Q: The target is a DUF1330 domain-containing protein from Alphaproteobacteria: MAKGYMVVHLNVTDPEQFERYREKVPATIAKYGGRYLVRGGAMETMEGDELPPRTVMLEFDSVEQAKAWYTSPEYQEIIGLRLGASTGQAQIVEGID

The starting antibody Fv, numbered sequentially along each chain, is: VH: EVQLQQSGAELVRPGALVKLSCKASGFDIKYYEIHWVKQRPEQGLELIGWINPNKGKLIYDPKFQDKASITADTSSNTAYLQLSSLTSEDTAVYYCARGIVSVINYWGQGTTLTVSS VL: DIKMTQSPSSMSASLGESVTITCKASRDIRNYLSWYQQKPWKSPKTLIYYTKFLMDGVPSRFSGSGSGQDYSLTISSLESDDTATYYCLQGYDSTYTFGSGTKLELK

Co-folded model of the target and the binder:
């Protein structure tokens, strides 16, 4: 079964509030079997316009599991902290496995 | 702790206008969907509509588009449902609820509206 | 608008039995379906989200399944506390449509 990936590019606009989100979100990911592949690592733009400067990549056992995490009560309880402290884009992508 | 506290029961006459309130605590309504759901006596649940202030999104079920007006005051963390031109068909319990991404996960206690001459 | 056809409208069953309630959508809703339980005089309670994932505190005898247009809620090993009306809700499009409900009574 192909893995599911959550790919996020963010511009943090309120670092203090975003830190409160960062402290809470790992437990929600772990509950749904997710793991971090990238969590705010250094970025270099190779082509095109710069993306928002913070990248997060999560891996789940499937797209279904990634969507279950995103829509979960646990994650939705804290998503407002991220939405109020950042702008950007997020998508779930099917892997090749 | 997430809570949705709804305003008290209303007894009104046909043709009147009423405004029901739903005060949220434990979360900021600006970043969530606040849904309004109607339930007539011994009948099923009907979505009236919902508002998401952050996305600037306000949706009504077509059945309620000329009946209902949904607003939110983010400074008081309160959502409102206004119902106009009331008839006996508007007698129901009205729920507010927090929804996000295809699911409703917290419900208010309901407000009973009775329209009687 | 997406129509949700829920069946049956009512049913009776005995303690310990298994029952299945179905919802059919008028088009593919991509598994964006949730299930709710409502007891008399109470607000609804969310049981299942995204077709099959249980809310915290919901007993494992509740299960959801389906895809595309066809979805079901199964309650195994019925208990007296399960007497309630059950609703599905599609959340695929912005209008969010409830099924008509299934009243479950124990014999």
């Amino acid at each position: 079964m192909a893995k599911g990936y959550m790919v996020v590019h963010l511009n943090v606009t309120d670092p203090e509030q975003f830190e409160r989100y960062r402290e809470k979100v790992p437990a929600t990911i772990a509950k749904y079997g997710g793991r971090y592949l990238v969590r705010g690592g250094a970025m270099e733009t190779m082509e095109g316009d710069e993306l928002p400067p913070r990248t997060v990549m999560l891996e789940f056992d499937s797209v279904e599991q990634a969507k279950a995490w995103y829509t979960s009560p646990e994650y939705q309880e804290i998503i407002g902290l991220r939405l109020g402290a950042s702008t950007g884009q997020a998508q779930i992508v099917e892997g090749i496995d | 702790e997430v809570q949705l506290q709804q305003s008290g029961a209303e007894l009104v006459r046909p043709g009147a206008l009423v405004k029901l309130s739903c005060k949220a605590s434990g979360f900021d309504i600006k970043y969530y969907e606040i849904h309004w759901v109607k339930q007539r006596p011994e009948q099923g649940l009907e979505l009236i509509g919902w508002i998401n202030p952050n996305k600037g999104k306000l949706i009504y079920d077509p059945k309620f588009q000329d009946k209902a007006s949904i607003t939110a005051d983010t400074s008081s963390n309160t959502a409102y449902l206004q119902l106009s031109s009331l008839t006996s068909e508007d007698t129901a319990v009205y729920y507010c609820a927090r929804g996000i991404v295809s699911v409703i996960n917290y419900w208010g206690q309901g407000t009973t509206l009775t329209v009687s001459s | 608008d997406i129509k949700m056809t829920q069946s049956p409208s009512s049913m009776s069953a005995s303690l310990g039995e298994s029952v299945t309630i179905t919802c059919k959508a008028s088009r593919d809703i991509r598994n964006y379906l949730s299930w709710y339980q409502q007891k008399p005089w109470k607000s609804p309670k969310t049981l299942i989200y995204y077709t099959k994932f249980l809310m915290d505190g919901v007993p494992s005898r509740f299960s959801g399944s389906g895809s595309g247009q066809d979805y079901s809620l199964t309650i195994s090993s019925l208990e007296s506390d399960d007497t309630a009306t059950y609703y599905c809700l599609q959340g695929y499009d912005s209008t969010y449509t409830f099924g008509s409900g299934t009243k479950l009574e124990l014999k």

All structures and binding effects here are computed, not measured.

True or false: light Tyr49Phe changes predicted binding very little.

A: False; predicted binding improves, and this variant becomes the template, the best design so far. The starting design has no reliable placement on the target, whereas framework residue Phe49 now rests against target Tyr32, Thr71, Ser72 and Pro73. Removing the hydroxyl may make the ring easier to bury there.

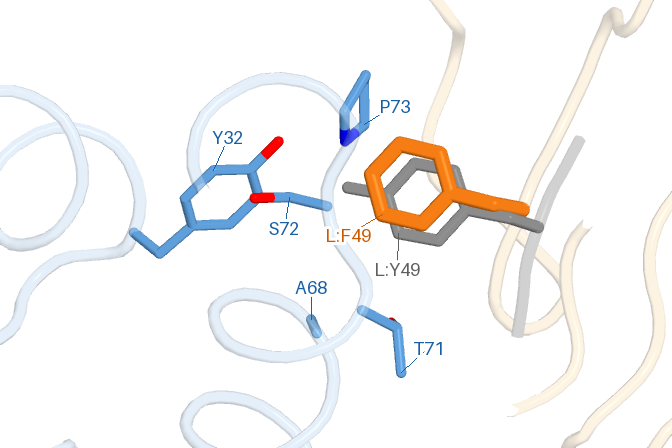
Light Tyr49Phe near target Tyr32, Thr71, Ser72 and Pro73, with the old side chain gray, the new one orange and target residues blue. In every panel, a dashed line is a polar contact in that particular model; the discussion ignores those that don't recur across predictions.

Q: Is the heavy Tyr31Ile variant predicted to bind more tightly or more loosely than the template?

A: Much more loosely, so the template stays. Tyr31, in CDR-H1, lies against target Leu83 and Gly84; with isoleucine, the antibody cannot be placed reliably. A flat ring probably covers the helix surface at this glycine better than a branched chain.

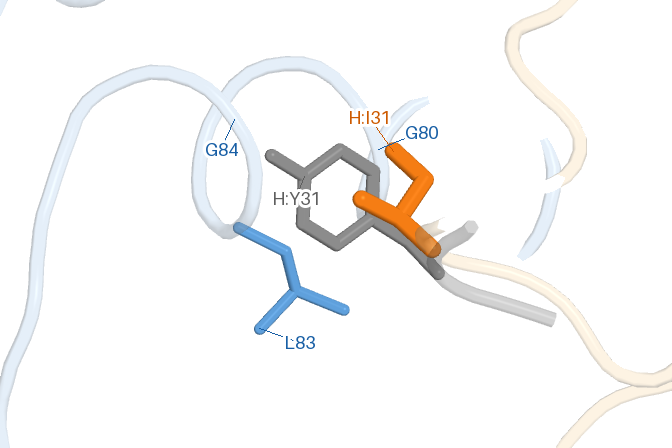
Heavy Tyr31Ile with target Gly80, Leu83 and Gly84.

Q: Evaluate the effect of heavy Tyr32Asn plus light Lys52Glu on affinity.

A: Predicted affinity falls sharply, and both are dropped. Heavy Tyr32 hydrogen-bonds to the backbone of target Gln76 and Gly80 and touches Ile79, while light Lys52, in CDR-L2, forms a salt bridge with target Glu64. The variant has no dependable binding position. Losing the ring or setting two acids together could be responsible.

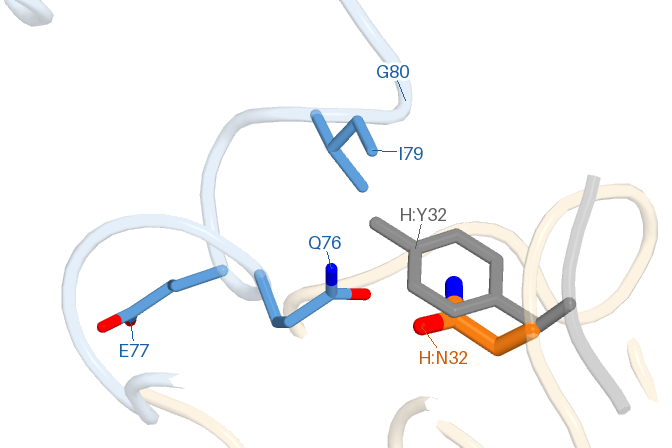
Heavy Tyr32Asn with target Gln76, Glu77, Ile79 and Gly80.

Q: Is heavy Tyr106Asn with light Asp56Arg expected to enhance or reduce affinity?

A: It is expected to do neither, and the template stands. Heavy Tyr106, in CDR-H3, only grazes target Glu77. Light Asp56 pairs with target Lys31 but also sits near the like-charged Glu74, so attraction and repulsion may cancel. Neither replacement keeps a lasting contact.

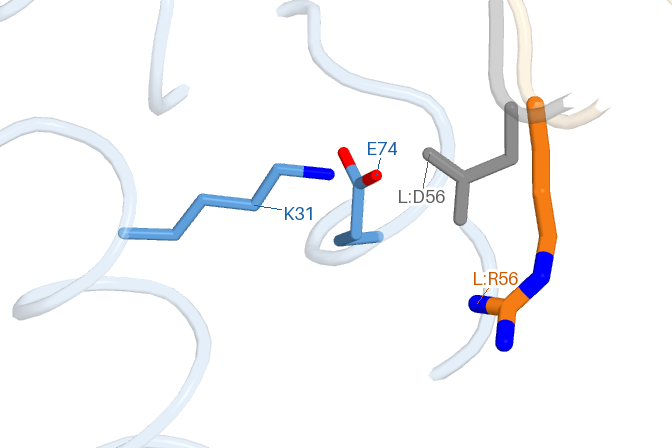
Light Asp56Arg with target Lys31 and Glu74.

Q: Does light Asn31Tyr with light Phe53Trp make a stronger binder than the template?

A: No, the prediction is equivalent, and neither is kept. In CDR-L1, tyrosine leans on target Glu64, which asparagine only brushes. Trp53 meets the same target residues as Phe53: Tyr32, Gln65 and Ala68. There seems to be room for extra bulk, but no net reward.

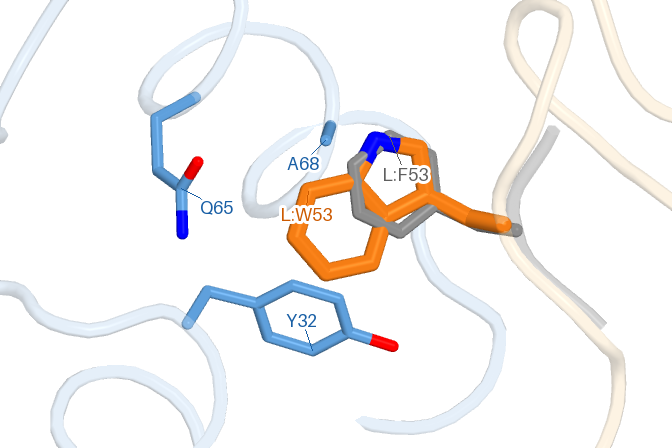
Light Phe53Trp with target Tyr32, Gln65 and Ala68.

Q: True or false: heavy Ile100Met changes predicted binding very little.

A: True, so isoleucine stays. Both side chains at this CDR-H3 position lie against target Gln76 and Ile79, although the variant loses a backbone hydrogen bond to Gln76. A flexible hydrophobic chain appears to serve as well as a branched one.

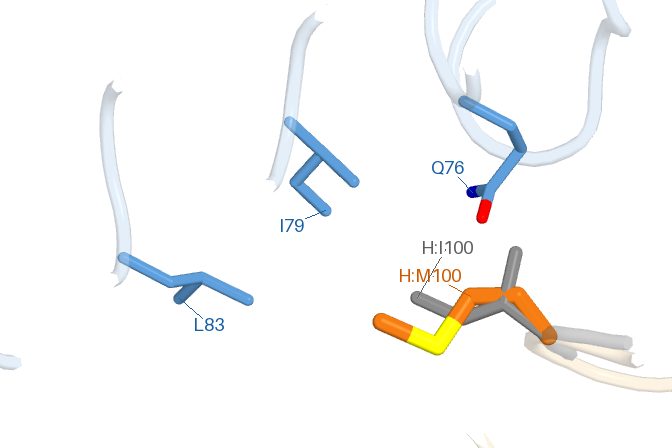
Heavy Ile100Met with target Gln76, Ile79 and Leu83.

Q: Does heavy Tyr106Leu tighten or loosen predicted binding?

A: Neither; it is about the same, and the template is retained. Tyrosine's light touch on target Glu77 gives way to no persistent contact. Together with the asparagine variant, this suggests the position contributes little in this template.

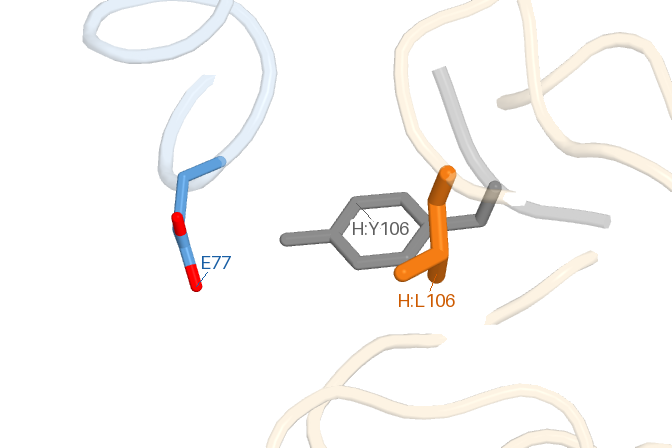
Heavy Tyr106Leu with target Glu77.

Q: Evaluate the effect of heavy Ser102Asp together with light Lys52Thr.

A: Predicted affinity decreases greatly, and both are discarded. In the template, heavy Ser102 skims target Thr71 and light Lys52 pairs with target Glu64; the variant's placement is uncertain. A new charge at the interface could be costly, as could removing the lysine, but their effects cannot be separated.

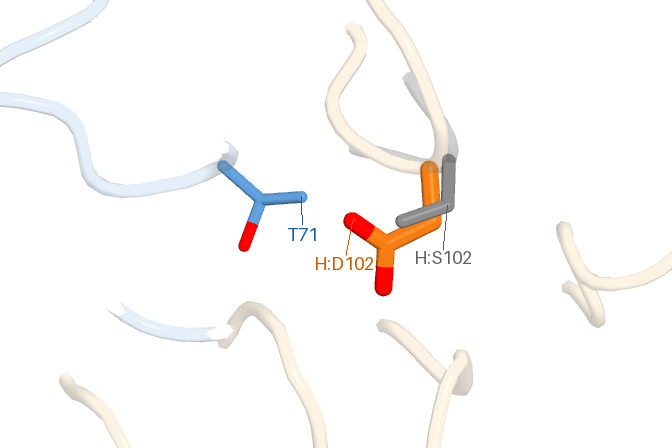
Heavy Ser102Asp with target Thr71.

Q: Is light Phe53Asp expected to be affinity-enhancing or affinity-reducing?

A: It is expected to be strongly reducing, so the template holds. The ring covers target Tyr32, Gln65 and Ala68, and with aspartate no trustworthy complex emerges. A short, charged side chain is probably a poor match for this partly nonpolar patch.

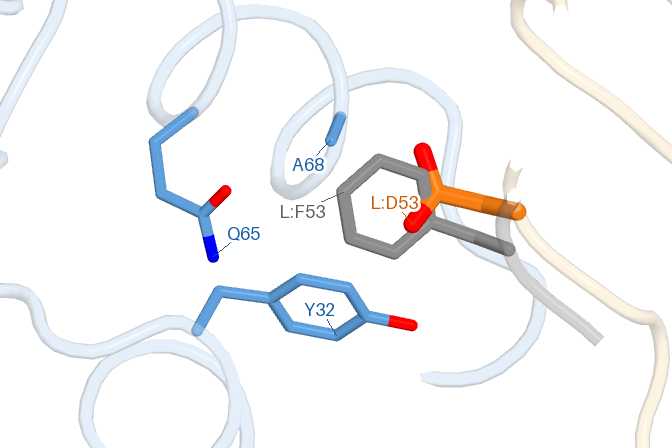
Light Phe53Asp with target Tyr32, Gln65 and Ala68.

Q: Is the variant with light Tyr50Phe and light Phe53Tyr a stronger binder?

A: Yes, it is predicted to be stronger and becomes the template. Phe50 keeps the CDR-L2 contacts with target Glu64, Lys67 and Ala68. Tyr53 still lies on target Tyr32 and Ala68 and adds a hydrogen bond to Gln65. Either change could explain the gain.

Elsewhere, heavy Tyr32 stops resting on target Gly80, and light Lys52 loses its salt bridge to target Glu64, so that bridge appears dispensable here.

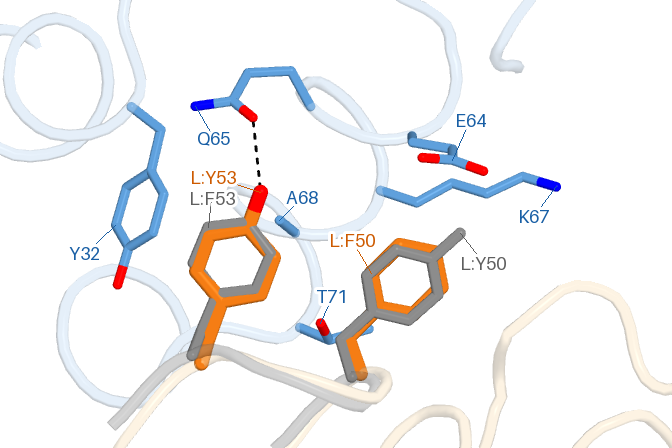
Light Tyr50Phe and Phe53Tyr with target Tyr32, Glu64, Gln65, Lys67 and Ala68.

Q: True or false: heavy Ile100Val leaves predicted binding nearly unchanged.

A: True, and it is not adopted. The shorter valine still meets target Gln76 but no longer reaches Ile79, a contact that seems to matter little.

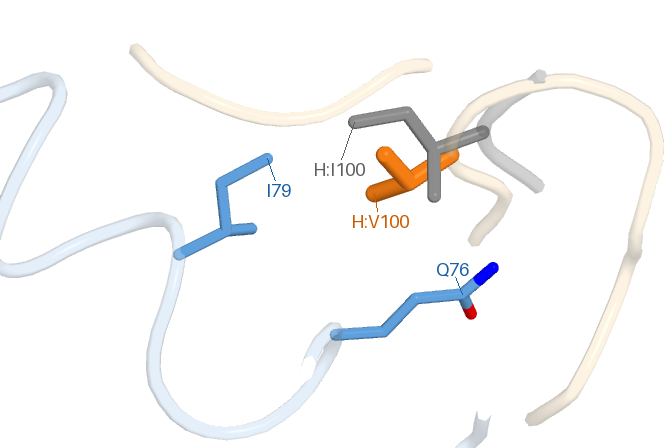
Heavy Ile100Val with target Gln76 and Ile79.

Q: Is light Tyr53Leu modelled to bind more tightly or more loosely?

A: More loosely, so tyrosine remains. Leucine keeps the contact with target Ala68 but loses both the one with target Tyr32 and the hydrogen bond to Gln65. Hydrophobicity alone seems insufficient; spanning this patch probably takes an aromatic ring.

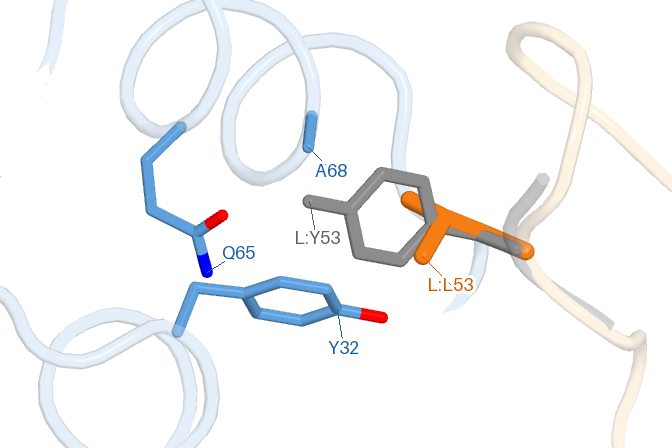
Light Tyr53Leu with target Tyr32, Gln65 and Ala68.

Q: Evaluate the effect of heavy Val101Leu on affinity.

A: Predicted affinity increases, making this the template. Leucine sits against target Tyr70 and Thr71, as valine does, but its neighbours gain contacts: heavy Ile100 reaches target Tyr70, and the backbone of heavy Val103 hydrogen-bonds to target Gln76. Light Phe49 loses touch with target Thr71. The longer side chain may seat CDR-H3 better.

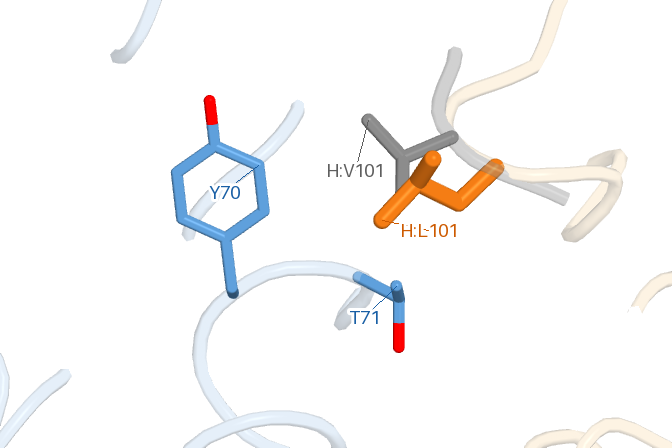
Heavy Val101Leu with target Tyr70 and Thr71.

Q: On this template, is heavy Ile100Val expected to enhance or reduce affinity?

A: Neither is expected, and isoleucine stays again. Both residues contact target Tyr70 and Gln76, so the extra methyl group appears to add little.

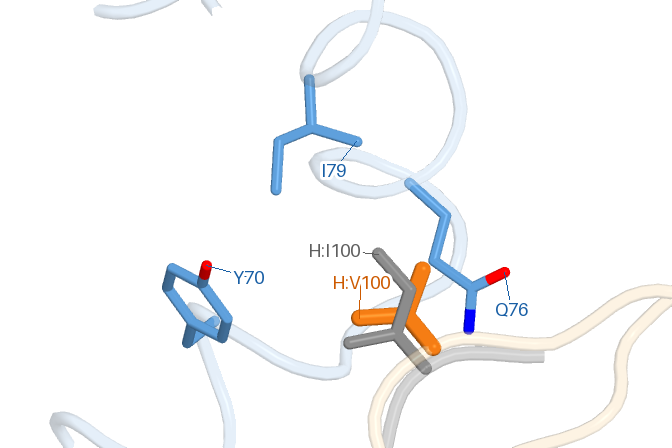
Heavy Ile100Val with target Tyr70, Gln76 and Ile79.

Q: Is the heavy Arg98Ser variant a stronger binder than the template?

A: No, it is predicted to be equivalent and is not carried forward. Arg98, at the base of CDR-H3, forms a salt bridge with target Glu77, whereas serine just brushes Gln76. Heavy Asn105 gains a contact with target Pro73, which may compensate, or the bridge may simply be worth little.

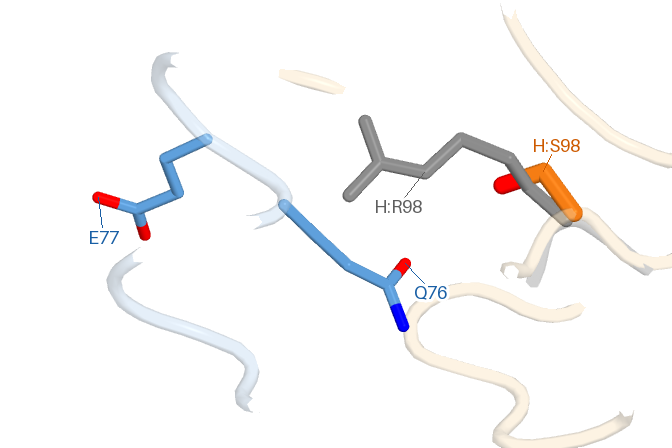
Heavy Arg98Ser with target Gln76 and Glu77.

Q: True or false: heavy Tyr31Phe plus light Tyr53Phe has little effect on predicted binding.

A: True, so both tyrosines remain. Heavy Phe31 preserves the contacts with target Gly80, Leu83 and Gly84. Light Phe53 still covers target Tyr32 and Ala68, and rests on Gln65 without the hydrogen bond. Unless the changes offset each other, the rings matter more than their hydroxyls.

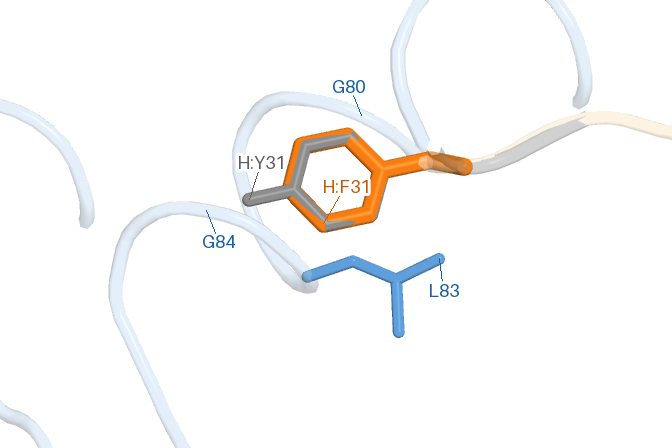
Heavy Tyr31Phe with target Gly80, Leu83 and Gly84.

Q: Does light Tyr32Gln make predicted binding tighter or looser?

A: Tighter, and it becomes the template. The CDR-L1 tyrosine lies against target Lys67 and hydrogen-bonds to it, while glutamine makes only glancing contact. Light Asp56 also loses its salt bridge with target Lys31. The contacts do not explain this gain.

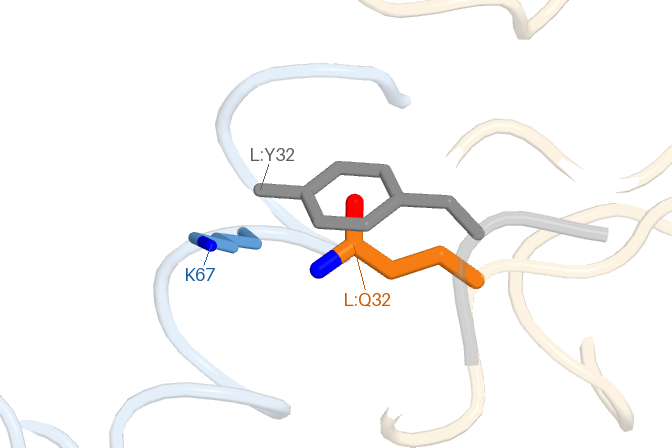
Light Tyr32Gln with target Lys67.

Q: Which design is best overall?

A: This last template, which carries heavy Val101Leu and light Tyr32Gln, Tyr49Phe, Tyr50Phe and Phe53Tyr. It has a confidently modelled interface and is predicted to bind far better than the start.

Its sequence is: VH: EVQLQQSGAELVRPGALVKLSCKASGFDIKYYEIHWVKQRPEQGLELIGWINPNKGKLIYDPKFQDKASITADTSSNTAYLQLSSLTSEDTAVYYCARGILSVINYWGQGTTLTVSS VL: DIKMTQSPSSMSASLGESVTITCKASRDIRNQLSWYQQKPWKSPKTLIFFTKYLMDGVPSRFSGSGSGQDYSLTISSLESDDTATYYCLQGYDSTYTFGSGTKLELK

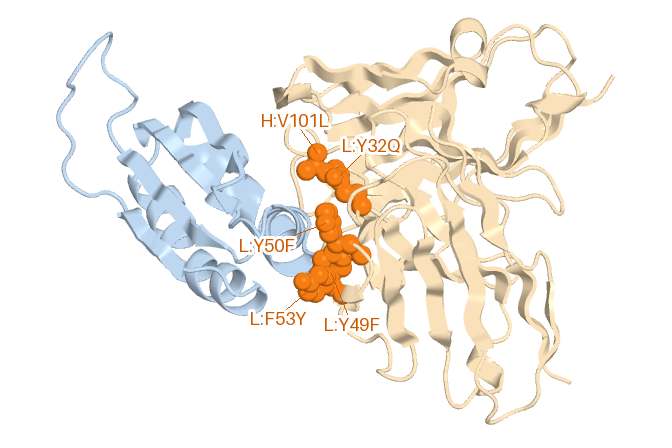
The final complex, with the target pale blue, the binder pale orange and side chains that differ from the start as orange spheres.

Q: What does this target want from a binder?

A: The predictions favor aromatic and hydrophobic side chains laid across its helices. On the light chain, that means phenylalanine at 49 against target Tyr32, Ser72 and Pro73, and a ring at 53 over target Tyr32 and Ala68. Phe50 lies beside target Glu64, Lys67 and Ala68, though its benefit is never isolated. Glutamine is preferred to tyrosine at light 32.

On the heavy chain, they favor a ring at 31 over target Leu83 and Gly84, and leucine at 101 against target Tyr70 and Thr71. Heavy Tyr32 and Val103 supply hydrogen bonds to target Gln76, while heavy 100 accepts isoleucine, valine or methionine. Heavy Arg98 and Tyr106 both bond to target Glu77 in the final model, yet each is replaceable in an earlier template, and no salt bridge is shown to be essential.

The predictions argue against isoleucine at heavy 31 and aspartate or leucine at light 53. They also disfavor heavy Tyr32Asn with light Lys52Glu, and heavy Ser102Asp with light Lys52Thr, but only as pairs.